The target is an Lrp/AsnC family transcriptional regulator from Paracoccaceae.

Target sequence: MTCVFVQFRCTPGQTYAVANAIWDREVVSELYSTSGEFDLIAKVYIPDEADVGHYLSERLFDIPGIQRTLTTMTFKAF

Starting antibody Fv, with heavy (HC) and light (LC) chains each numbered sequentially: VH: EVKLVESGGDLVKPGGSLKLSCAASGFTFSDRGMSWVRQTPDKRLEWVATIFPGGILTYYPDSVKGRFTISRDNAKNTLYLQIDSLKSEDTAIYFCARGTGKSGFKYWGQGTSVTVSS VL: DIVMTQSPATLSVTPGDRVSLSCRASQTIGYLLHWYQQKSHESPRLLIKFVSTLMSGIPSRFSGSGSGSDFTLSINSVEPEDVGVYYCQNSYDYPLTFGGGTKLEIK

This is the structural model for those sequences.
Amino acid sequence: MTCVFVQFRCTPGQTYAVANAIWDREVVSELYSTSGEFDLIAKVYIPDEADVGHYLSERLFDIPGIQRTLTTMTFKAF
Amino acid sequence: EVKLVESGGDLVKPGGSLKLSCAASGFTFSDRGMSWVRQTPDKRLEWVATIFPGGILTYYPDSVKGRFTISRDNAKNTLYLQIDSLKSEDTAIYFCARGTGKSGFKYWGQGTSVTVSS
Amino acid sequence: DIVMTQSPATLSVTPGDRVSLSCRASQTIGYLLHWYQQKSHESPRLLIKFVSTLMSGIPSRFSGSGSGSDFTLSINSVEPEDVGVYYCQNSYDYPLTFGGGTKLEIK
């Protein structure tokens, strides 16, 4: 399993709707609201054999109300 | 049409083991988390296991941890629950449910009955 | 573990009554609270997710409200088909936990 973090910038007023849709996709393990340039951060465990970009785009990035995303790859947990 | 069908429930003695199965259809099985929820004779609902789409990330309550093992075969669209070291308090109807439970469980099977008695 | 407490245990009503079913969590859980209906000899049916989002196919007489640790399921005009047991479910953290249920009966 590869752990990645995905940050979402949402259309103003749509953050809860986007968060609910992210949960409905049944792929994220954790989801939080954040301050700053992004509105949400998600923790996603991805199978080692999967293409990270395809995995996320097929499952998350078509949700209405997402303006942009930032995916942070991880390499080692401490 | 989403369909979940459980099987493998039986009458067993304390200390015994069972393997429950849930055949899934009507959705892309490998894309969804899956869970088991049981209903005891007093009608209480208890979540007992969740497995995430990748098949590695799993969660259990303390009451079954170490005795229950959730697994999936994505090629066969099948969810499993291995239940070992059975106790009388494990007597329940076991439901297969689609999802991780974070947005609730929209789809349930009909359940399979497990009875643990001497 | 988050304990979900439902009240009343049993509610006997006349068709057309407005009813409210209570669910309380032992800590704040935000909006991560879902409601189910279970009729005799059936599997549970998800009525409402995320406190107040009504599932497709569920009659509009059902609604949910609350936040934090106190939640309410309301039926604004009970019908005979609403007989059953109603459960709330926490999804804030694992373990996921259910309330003990409220049995709704028609007089």

All structures and mutational effects described here are inferred from computational predictions rather than measured.

## Variant 1: HC 31 and 54

Should the binder carry HC D31E and G54V, its affinity for the target is predicted to rise. HC Gly54 only grazes target Pro47, whereas valine packs against target Met1 and Pro47. HC Glu31 gives up the aspartate's salt bridge to target Arg59 and merely brushes target Arg25, while the HC Gly33 backbone gains a hydrogen bond to target Glu26. The added nonpolar packing plausibly outweighs the lost charge pair, although neither mutation is tested alone. Both are carried forward.

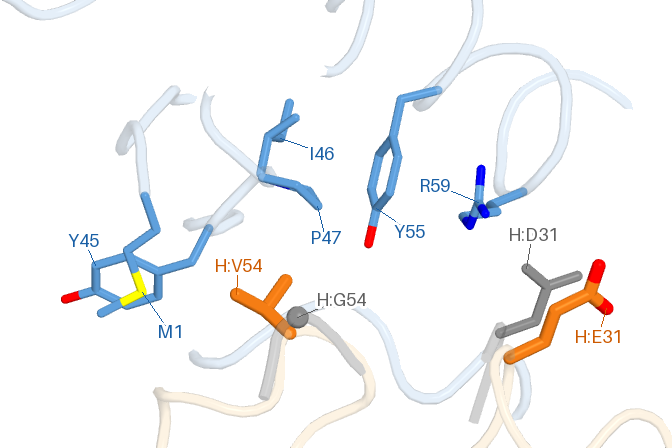
HC G54V and D31E near target Met1, Pro47 and Arg59, with old side chains gray, new ones orange and target residues blue. Throughout, dashed lines are the polar contacts of just the one model drawn; a bond that most other predictions lack is treated as absent in the text.

## Variant 2: HC 54 and 100

Carrying HC V54L and T100N, the binder is expected to bind worse than the best design so far. HC Leu54 rests against target Met1 and Pro47 as valine does. HC Asn100 keeps the threonine's marginal contact with target Glu26 and also skims target Val28. These similar contacts do not explain the decline, and variant 1 is retained.

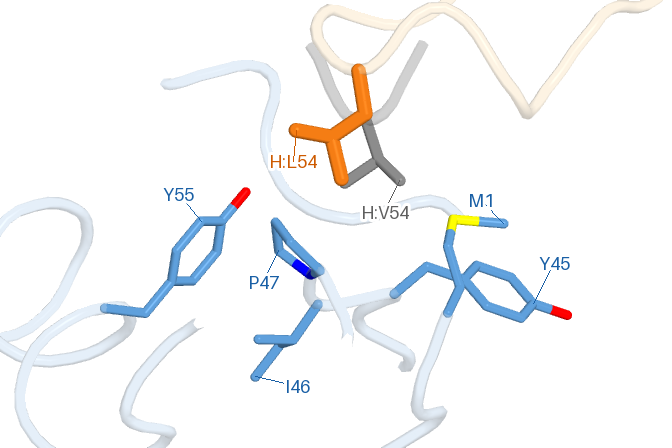
HC V54L beside target Met1, Pro47 and Tyr55.

## Variant 3: HC 32, 56 and 100

Following HC R32Y, I56L and T100S, the modelled complex is less stable than that of variant 1. HC Arg32 forms a salt bridge with target Glu26 and a hydrogen bond to the target Asp24 backbone, and the neutral tyrosine preserves neither. HC Ser100 gains hydrogen bonding to target Glu26 as HC Gly33 loses it, while HC Leu56 still meets target Met1. Removing a positive charge beside this acidic stretch is a plausible cause. The mutations are discarded.

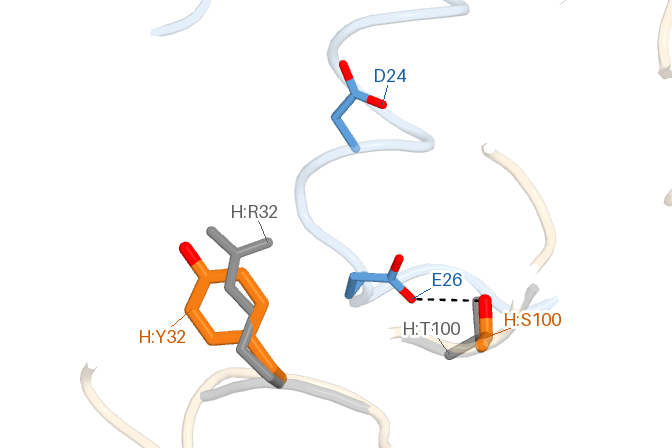
HC R32Y and T100S with target Asp24 and Glu26.

## Variant 4: HC 52 and 57

With HC F52H and L57Y, the predicted interface is far worse than that of the best design so far. Beforehand, HC Phe52 lies against target Ser29, and HC Leu57 against target Met1 and Tyr45. The variant cannot be placed reliably on the target, so its contacts are unknown. A more polar ring at HC 52 or a bulkier side chain at HC 57 may disturb this packing. Neither is kept.

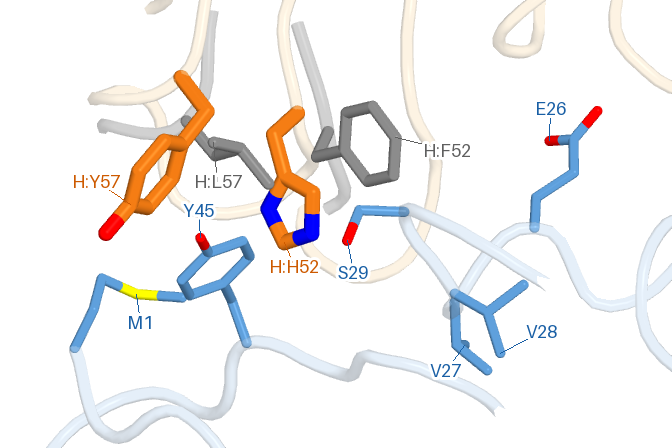
HC F52H and L57Y near target Met1, Ser29 and Tyr45.

## Variant 5: HC 52 and 54, LC 50

Carrying HC F52R, HC V54I and LC F50W, the binder is greatly impaired in predicted binding relative to variant 1. No dependable bound arrangement emerges. Each mutation alters a packing residue: HC Phe52 at target Ser29, HC Val54 at target Met1 and Pro47, and LC Phe50 at target Asn20 and Trp23. The added charge or bulk may fit poorly, and variant 1 stands.

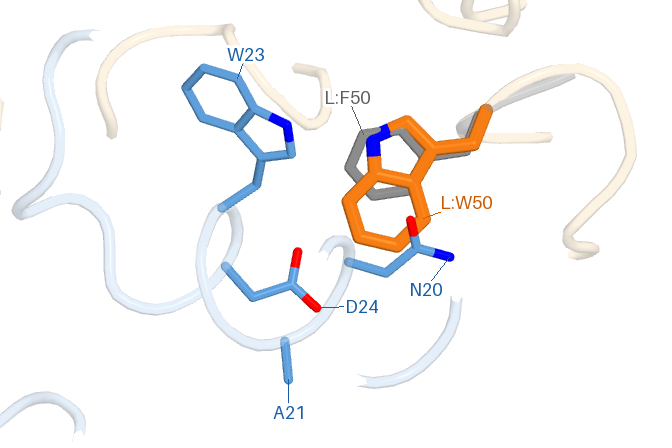
LC F50W, superimposed on the earlier design's pose, with target Asn20, Trp23 and Asp24.

## Variant 6: HC 56, 57 and 102

Should the binder carry HC I56H, L57E and K102R, its computed affinity rises above that of variant 1. The existing packing survives, with HC His56 on target Met1, HC Glu57 on target Met1 and Tyr45, and HC Arg102 on target Trp23. In addition, HC Glu57 hydrogen-bonds to target Ser29, and HC Arg102 to that residue's backbone. Long side chains with polar tips seem to suit this surface because they can pack and bond at once. All three mutations are carried forward.

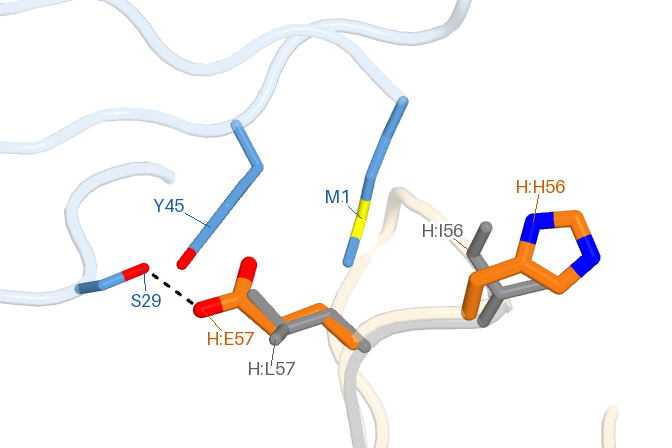
HC L57E and I56H beside target Met1, Ser29 and Tyr45.

## Variant 7: HC 59 and 103, LC 50

Carrying HC Y59Q, HC S103T and LC F50L, the binder is predicted to bind much worse than the best design so far. HC Tyr59 is peripheral, but HC Ser103 sits against target Trp23 and hydrogen-bonds to target Asp24, and LC Phe50 covers target Asn20 and Trp23. The variant's placement is uncertain, so crowding by the threonine methyl group and loss of aromatic packing are only possible explanations. Variant 6 is retained.

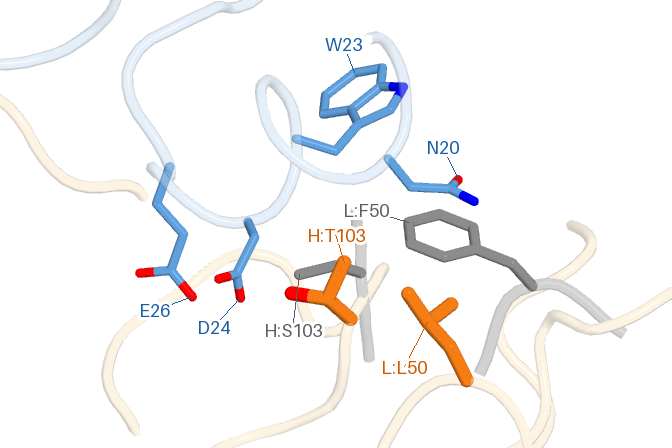
HC S103T and LC F50L with target Asn20, Trp23 and Asp24.

## Variant 8: HC 59 and 102, LC 31

Following HC Y59F, HC R102K and LC Y31I, the complex is expected to be far less stable, and its geometry is unresolved. In variant 6, LC Tyr31 packs against target Tyr16 and Asn20 and hydrogen-bonds to the latter, a bond that an isoleucine side chain cannot make. Lysine at HC 102 may forfeit the bond to target Ser29, although earlier designs dock with lysine there. None of the mutations is kept.

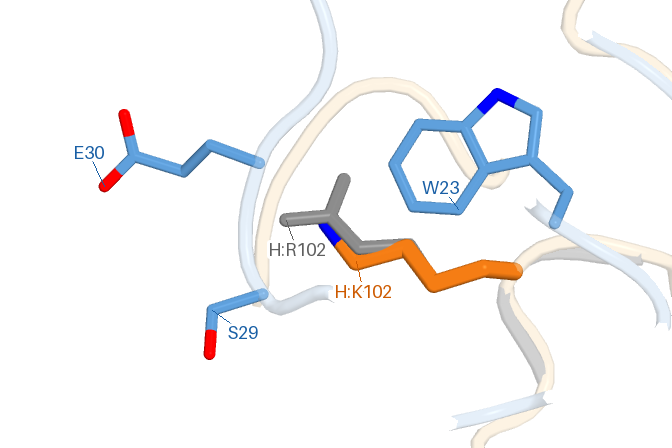
HC R102K, overlaid on the earlier design's pose, near target Trp23, Ser29 and Glu30.

## Variant 9: HC 54 and 102, LC 32

For HC V54I, HC R102A and LC L32N, the computed interface is much poorer than that of variant 6, with no trustworthy docking. HC Val54 normally meets target Met1, Ile46 and Pro47, while HC Arg102 and LC Leu32 both lie against target Trp23. A short alanine and a polar asparagine would probably leave that indole ring less well covered. The set is discarded.

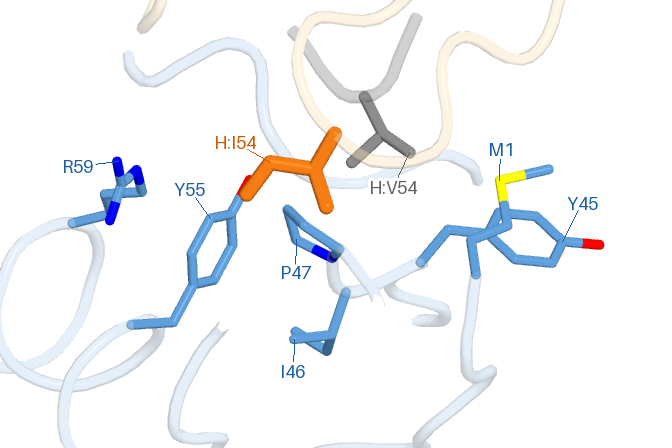
HC V54I, placed on the earlier design's pose, beside target Met1, Ile46 and Pro47.

## Variant 10: HC 57 and 99

Carrying HC E57G and G99E, the binder is severely impaired in modelled binding relative to the best design so far. Its position on the target is undetermined. Glycine at HC 57 removes the side chain that engages target Met1, Tyr45 and Ser29. HC Gly99 lies just within reach of target Glu26, so glutamate there could add both crowding and charge repulsion. Variant 6 stands.

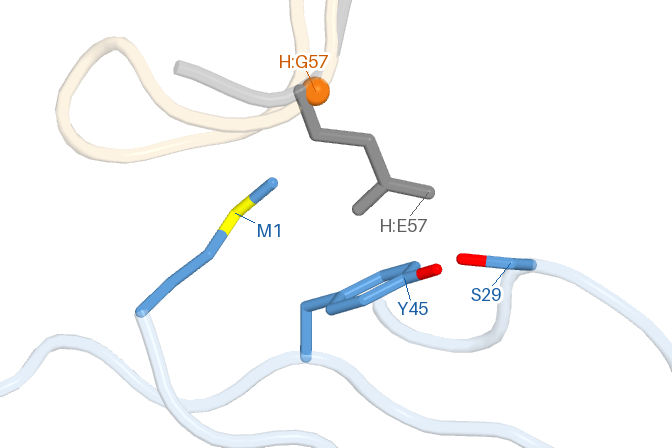
HC E57G, superimposed on the earlier design's pose, with target Met1, Ser29 and Tyr45.

## Variant 11: HC 52 and 57

Should the binder carry HC F52Y and E57F, its affinity is predicted to fall sharply, and no reliable complex is obtained. In variant 6, HC Phe52 lies along target Val27, Val28 and Ser29, where an extra hydroxyl may lack room. Phenylalanine at HC 57 cannot reproduce the glutamate's hydrogen bond to target Ser29. Both mutations are dropped.

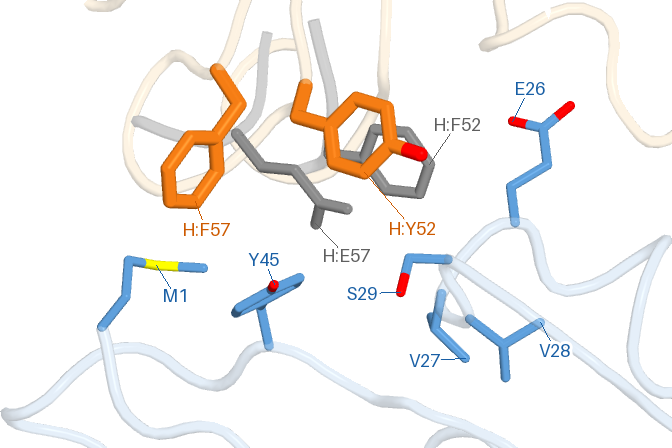
HC F52Y and E57F near target Val27, Val28, Ser29 and Tyr45.

## Variant 12: HC 102, LC 32

Carrying HC R102A and LC L32N, the binder is expected to bind far worse than the best design so far, and it has no well-defined placement. This repeats variant 9 without HC V54I, showing that the pair is enough for a large loss. Reduced packing around target Trp23 and loss of the arginine's bond to the target Ser29 backbone are the likely reasons. Neither mutation is retained.

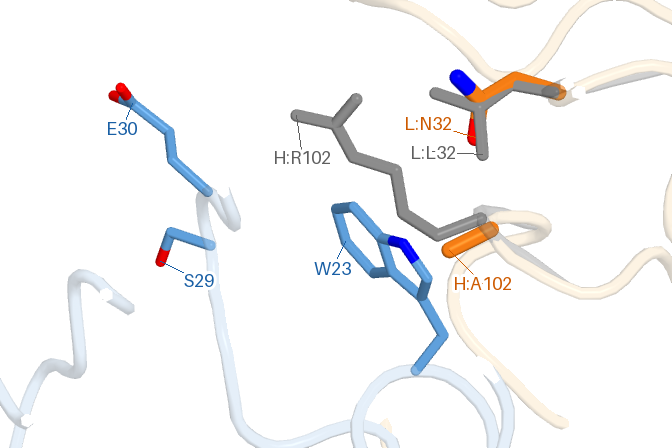
HC R102A and LC L32N, overlaid on the earlier design's pose, with target Trp23 and Ser29.

## Variant 13: HC 57, LC 32

Following HC E57D and LC L32N, the modelled complex is much less stable than that of variant 6, and its contacts cannot be assigned. Aspartate keeps the glutamate's charge but may be too short to reach target Ser29. LC L32N again accompanies a large loss, suggesting that leucine against target Trp23 matters, although this mutation is never isolated. Variant 6 is retained.

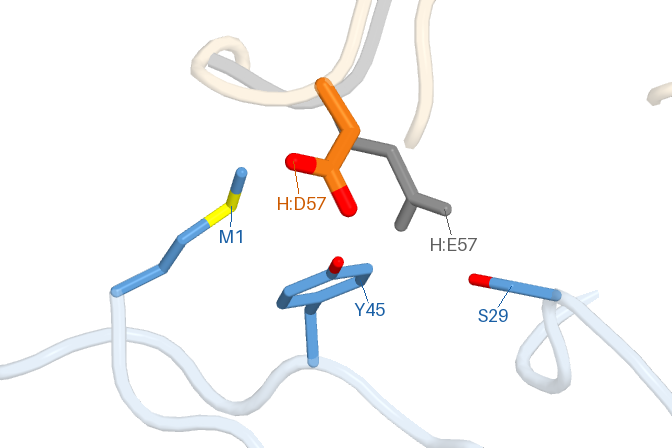
HC E57D, placed on the earlier design's pose, beside target Met1, Ser29 and Tyr45.

## Variant 14: HC 32 and 59

With HC R32V and Y59F, the predicted interface is far worse than that of the best design so far, and no clear binding mode emerges. Valine can replace neither the salt bridge from HC Arg32 to target Glu26 nor its bond to the target Asp24 backbone. Because HC Tyr59 only skims target Ser29 and Tyr45, losing the arginine seems the likelier cause. Both mutations are discarded.

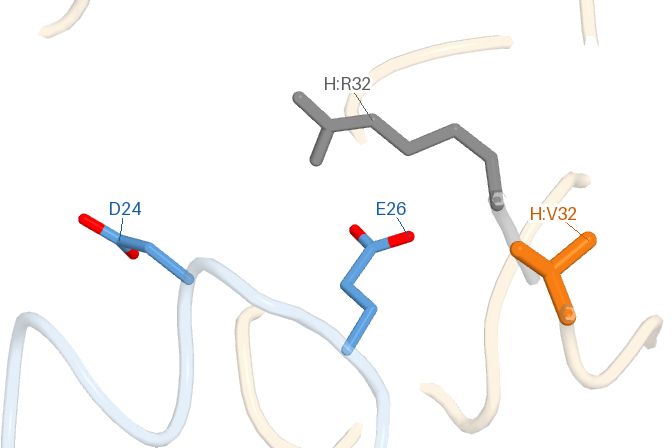
HC R32V with target Asp24 and Glu26.

## Variant 15: HC 52, 57 and 102

Carrying HC F52K, E57G and R102K, the binder is strongly impaired in predicted binding relative to variant 6. All the replaced residues converge on target Ser29, HC Phe52 through packing and HC Glu57 and Arg102 through hydrogen bonds. Changing them together probably dismantles this patch, though the new structure is too uncertain to confirm it. The mutations are not kept.

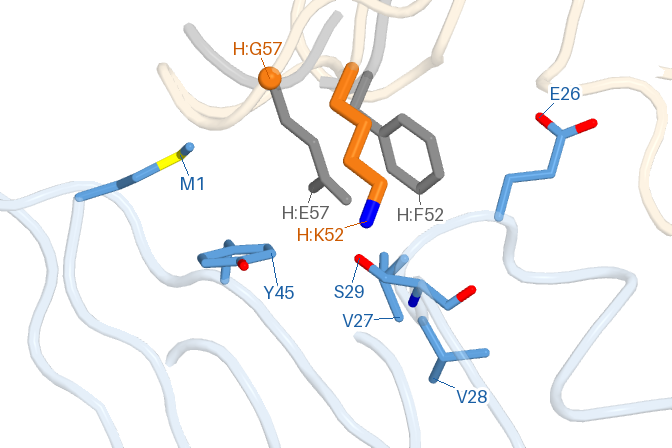
HC F52K and E57G, superimposed on the earlier design's pose, near target Val28, Ser29 and Tyr45.

## Variant 16: HC 32 and 56, LC 31

Should the binder carry HC R32H, HC H56L and LC Y31M, its computed affinity falls steeply. HC His32 hydrogen-bonds to target Glu26 but lacks the arginine's salt bridge and its bond to target Asp24. HC Leu56 scarcely reaches target Met1, and LC Met31 keeps target Tyr16 but releases target Asn20. Elsewhere, HC Glu57 loses its packing with target Met1, HC Ser103 its bond to target Asp24, and LC Leu32 its packing with target Trp23. The interface appears to loosen broadly, and variant 6 stands.

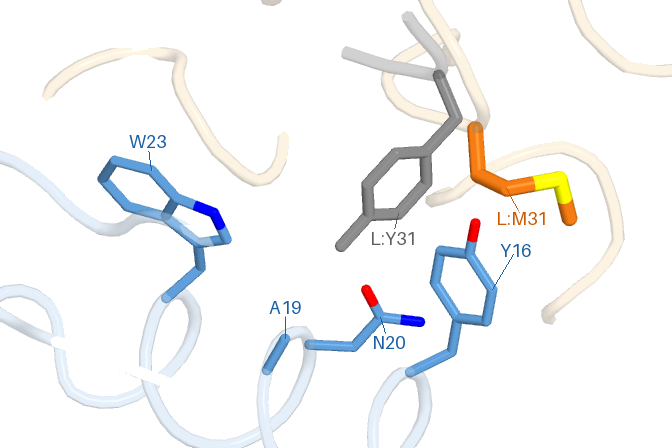
LC Y31M beside target Tyr16, Asn20 and Trp23.

## Variant 17: HC 100 and 106

Carrying HC T100N and K106D, the binder is predicted to bind better than the best design so far. HC Asn100 keeps the packing against target Glu26 and adds a hydrogen bond to it through its own backbone. HC Ser103 takes over from HC Arg32 in bonding to the target Asp24 backbone, while packing is lost between HC Glu57 and target Met1, and between HC Ser103 and target Trp23.

Neither lysine nor aspartate at HC 106 contacts the target consistently, so any effect there is presumably indirect. Since HC T100N also occurs in the less favorable variant 2, asparagine cannot be assumed to help by itself. Both mutations are carried forward.

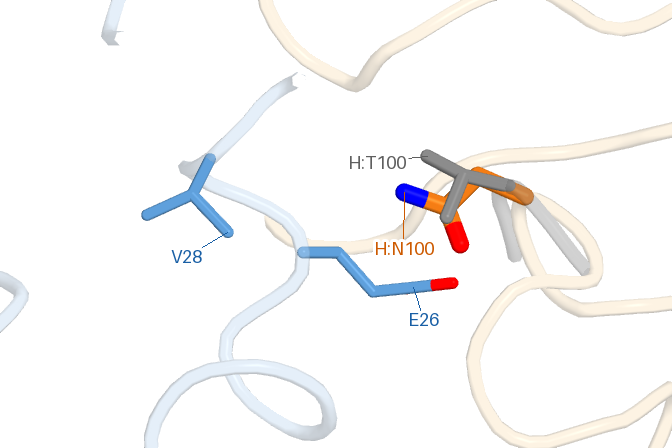
HC T100N with target Glu26 and Val28.

## Variant 18: HC 52, 59 and 100

Following HC F52L, Y59M and N100Y, the complex is expected to be far less stable than that of variant 17. HC Leu52 still meets target Ser29, while HC Met59 loses the tyrosine's faint contacts. HC Tyr100 adds a bond to the target Glu26 backbone, and HC Val54 gains packing with target Tyr45. However, the hydrogen bonds from HC Gly33 to target Glu26 and from HC Arg102 to target Ser29 disappear, as does the packing of HC His56 against target Met1. These losses may outweigh the gains, and the mutations are discarded.

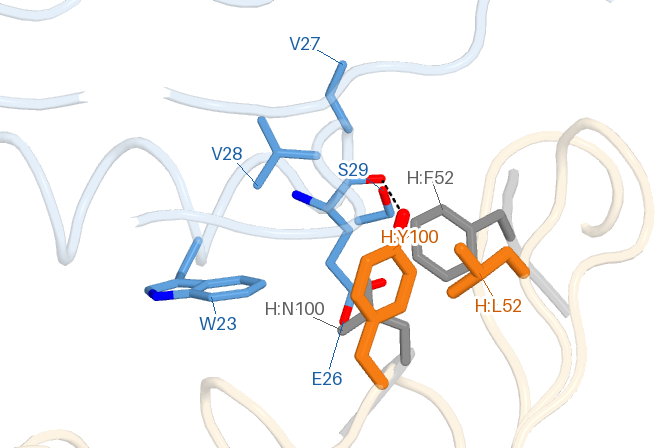
HC N100Y and F52L near target Glu26, Val28 and Ser29.

## Final design and target preferences

Variant 17 is the best design overall, with a confidently modelled interface and far better predicted binding than the start. It carries HC D31E, G54V, I56H, L57E, T100N, K102R and K106D, and its LC is unchanged.

Final sequence: VH: EVKLVESGGDLVKPGGSLKLSCAASGFTFSERGMSWVRQTPDKRLEWVATIFPVGHETYYPDSVKGRFTISRDNAKNTLYLQIDSLKSEDTAIYFCARGNGRSGFDYWGQGTSVTVSS VL: DIVMTQSPATLSVTPGDRVSLSCRASQTIGYLLHWYQQKSHESPRLLIKFVSTLMSGIPSRFSGSGSGSDFTLSINSVEPEDVGVYYCQNSYDYPLTFGGGTKLEIK

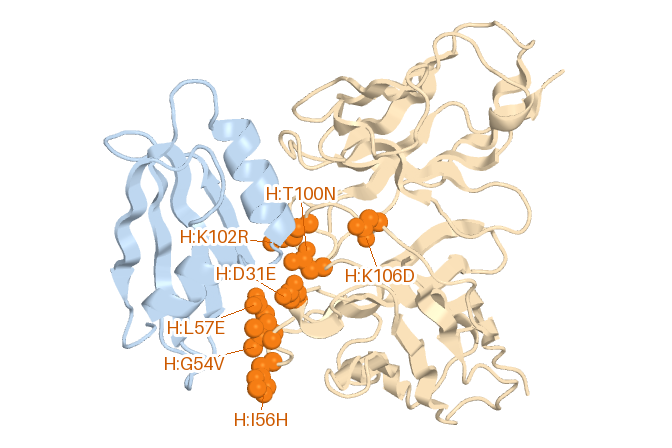
The final complex, with the target pale blue, the binder pale orange and side chains that differ from the start as orange spheres.

Because mutations are tested in groups, preferences at single positions remain inferences. Along the target's helical surface at Tyr16, Asn20 and Trp23, the predictions favor aromatic and nonpolar packing from LC Tyr31, Leu32 and Phe50, with the tyrosine also hydrogen-bonding. The acidic target residues Asp24 and Glu26 pair with positive charges at LC Lys49 and HC Arg32, respectively, supported by hydrogen bonds from HC Ser103 and the backbones of HC Gly33 and Asn100.

Around target Ser29, the favored arrangement is a phenyl ring at HC 52 with long polar side chains at HC Glu57 and Arg102, which also pack against target Tyr45 and Trp23, respectively. A compact nonpolar valine at HC 54 suits target Met1, Pro47 and Tyr55, with HC His56 also covering target Met1.

The predictions disfavor combinations that replace HC Arg32 or Phe52, shorten HC Glu57 or Arg102, place an aromatic ring at HC 57, enlarge HC Val54, or alter LC Tyr31, Leu32 or Phe50. They favor adding hydrogen bonds while keeping this core packing in place.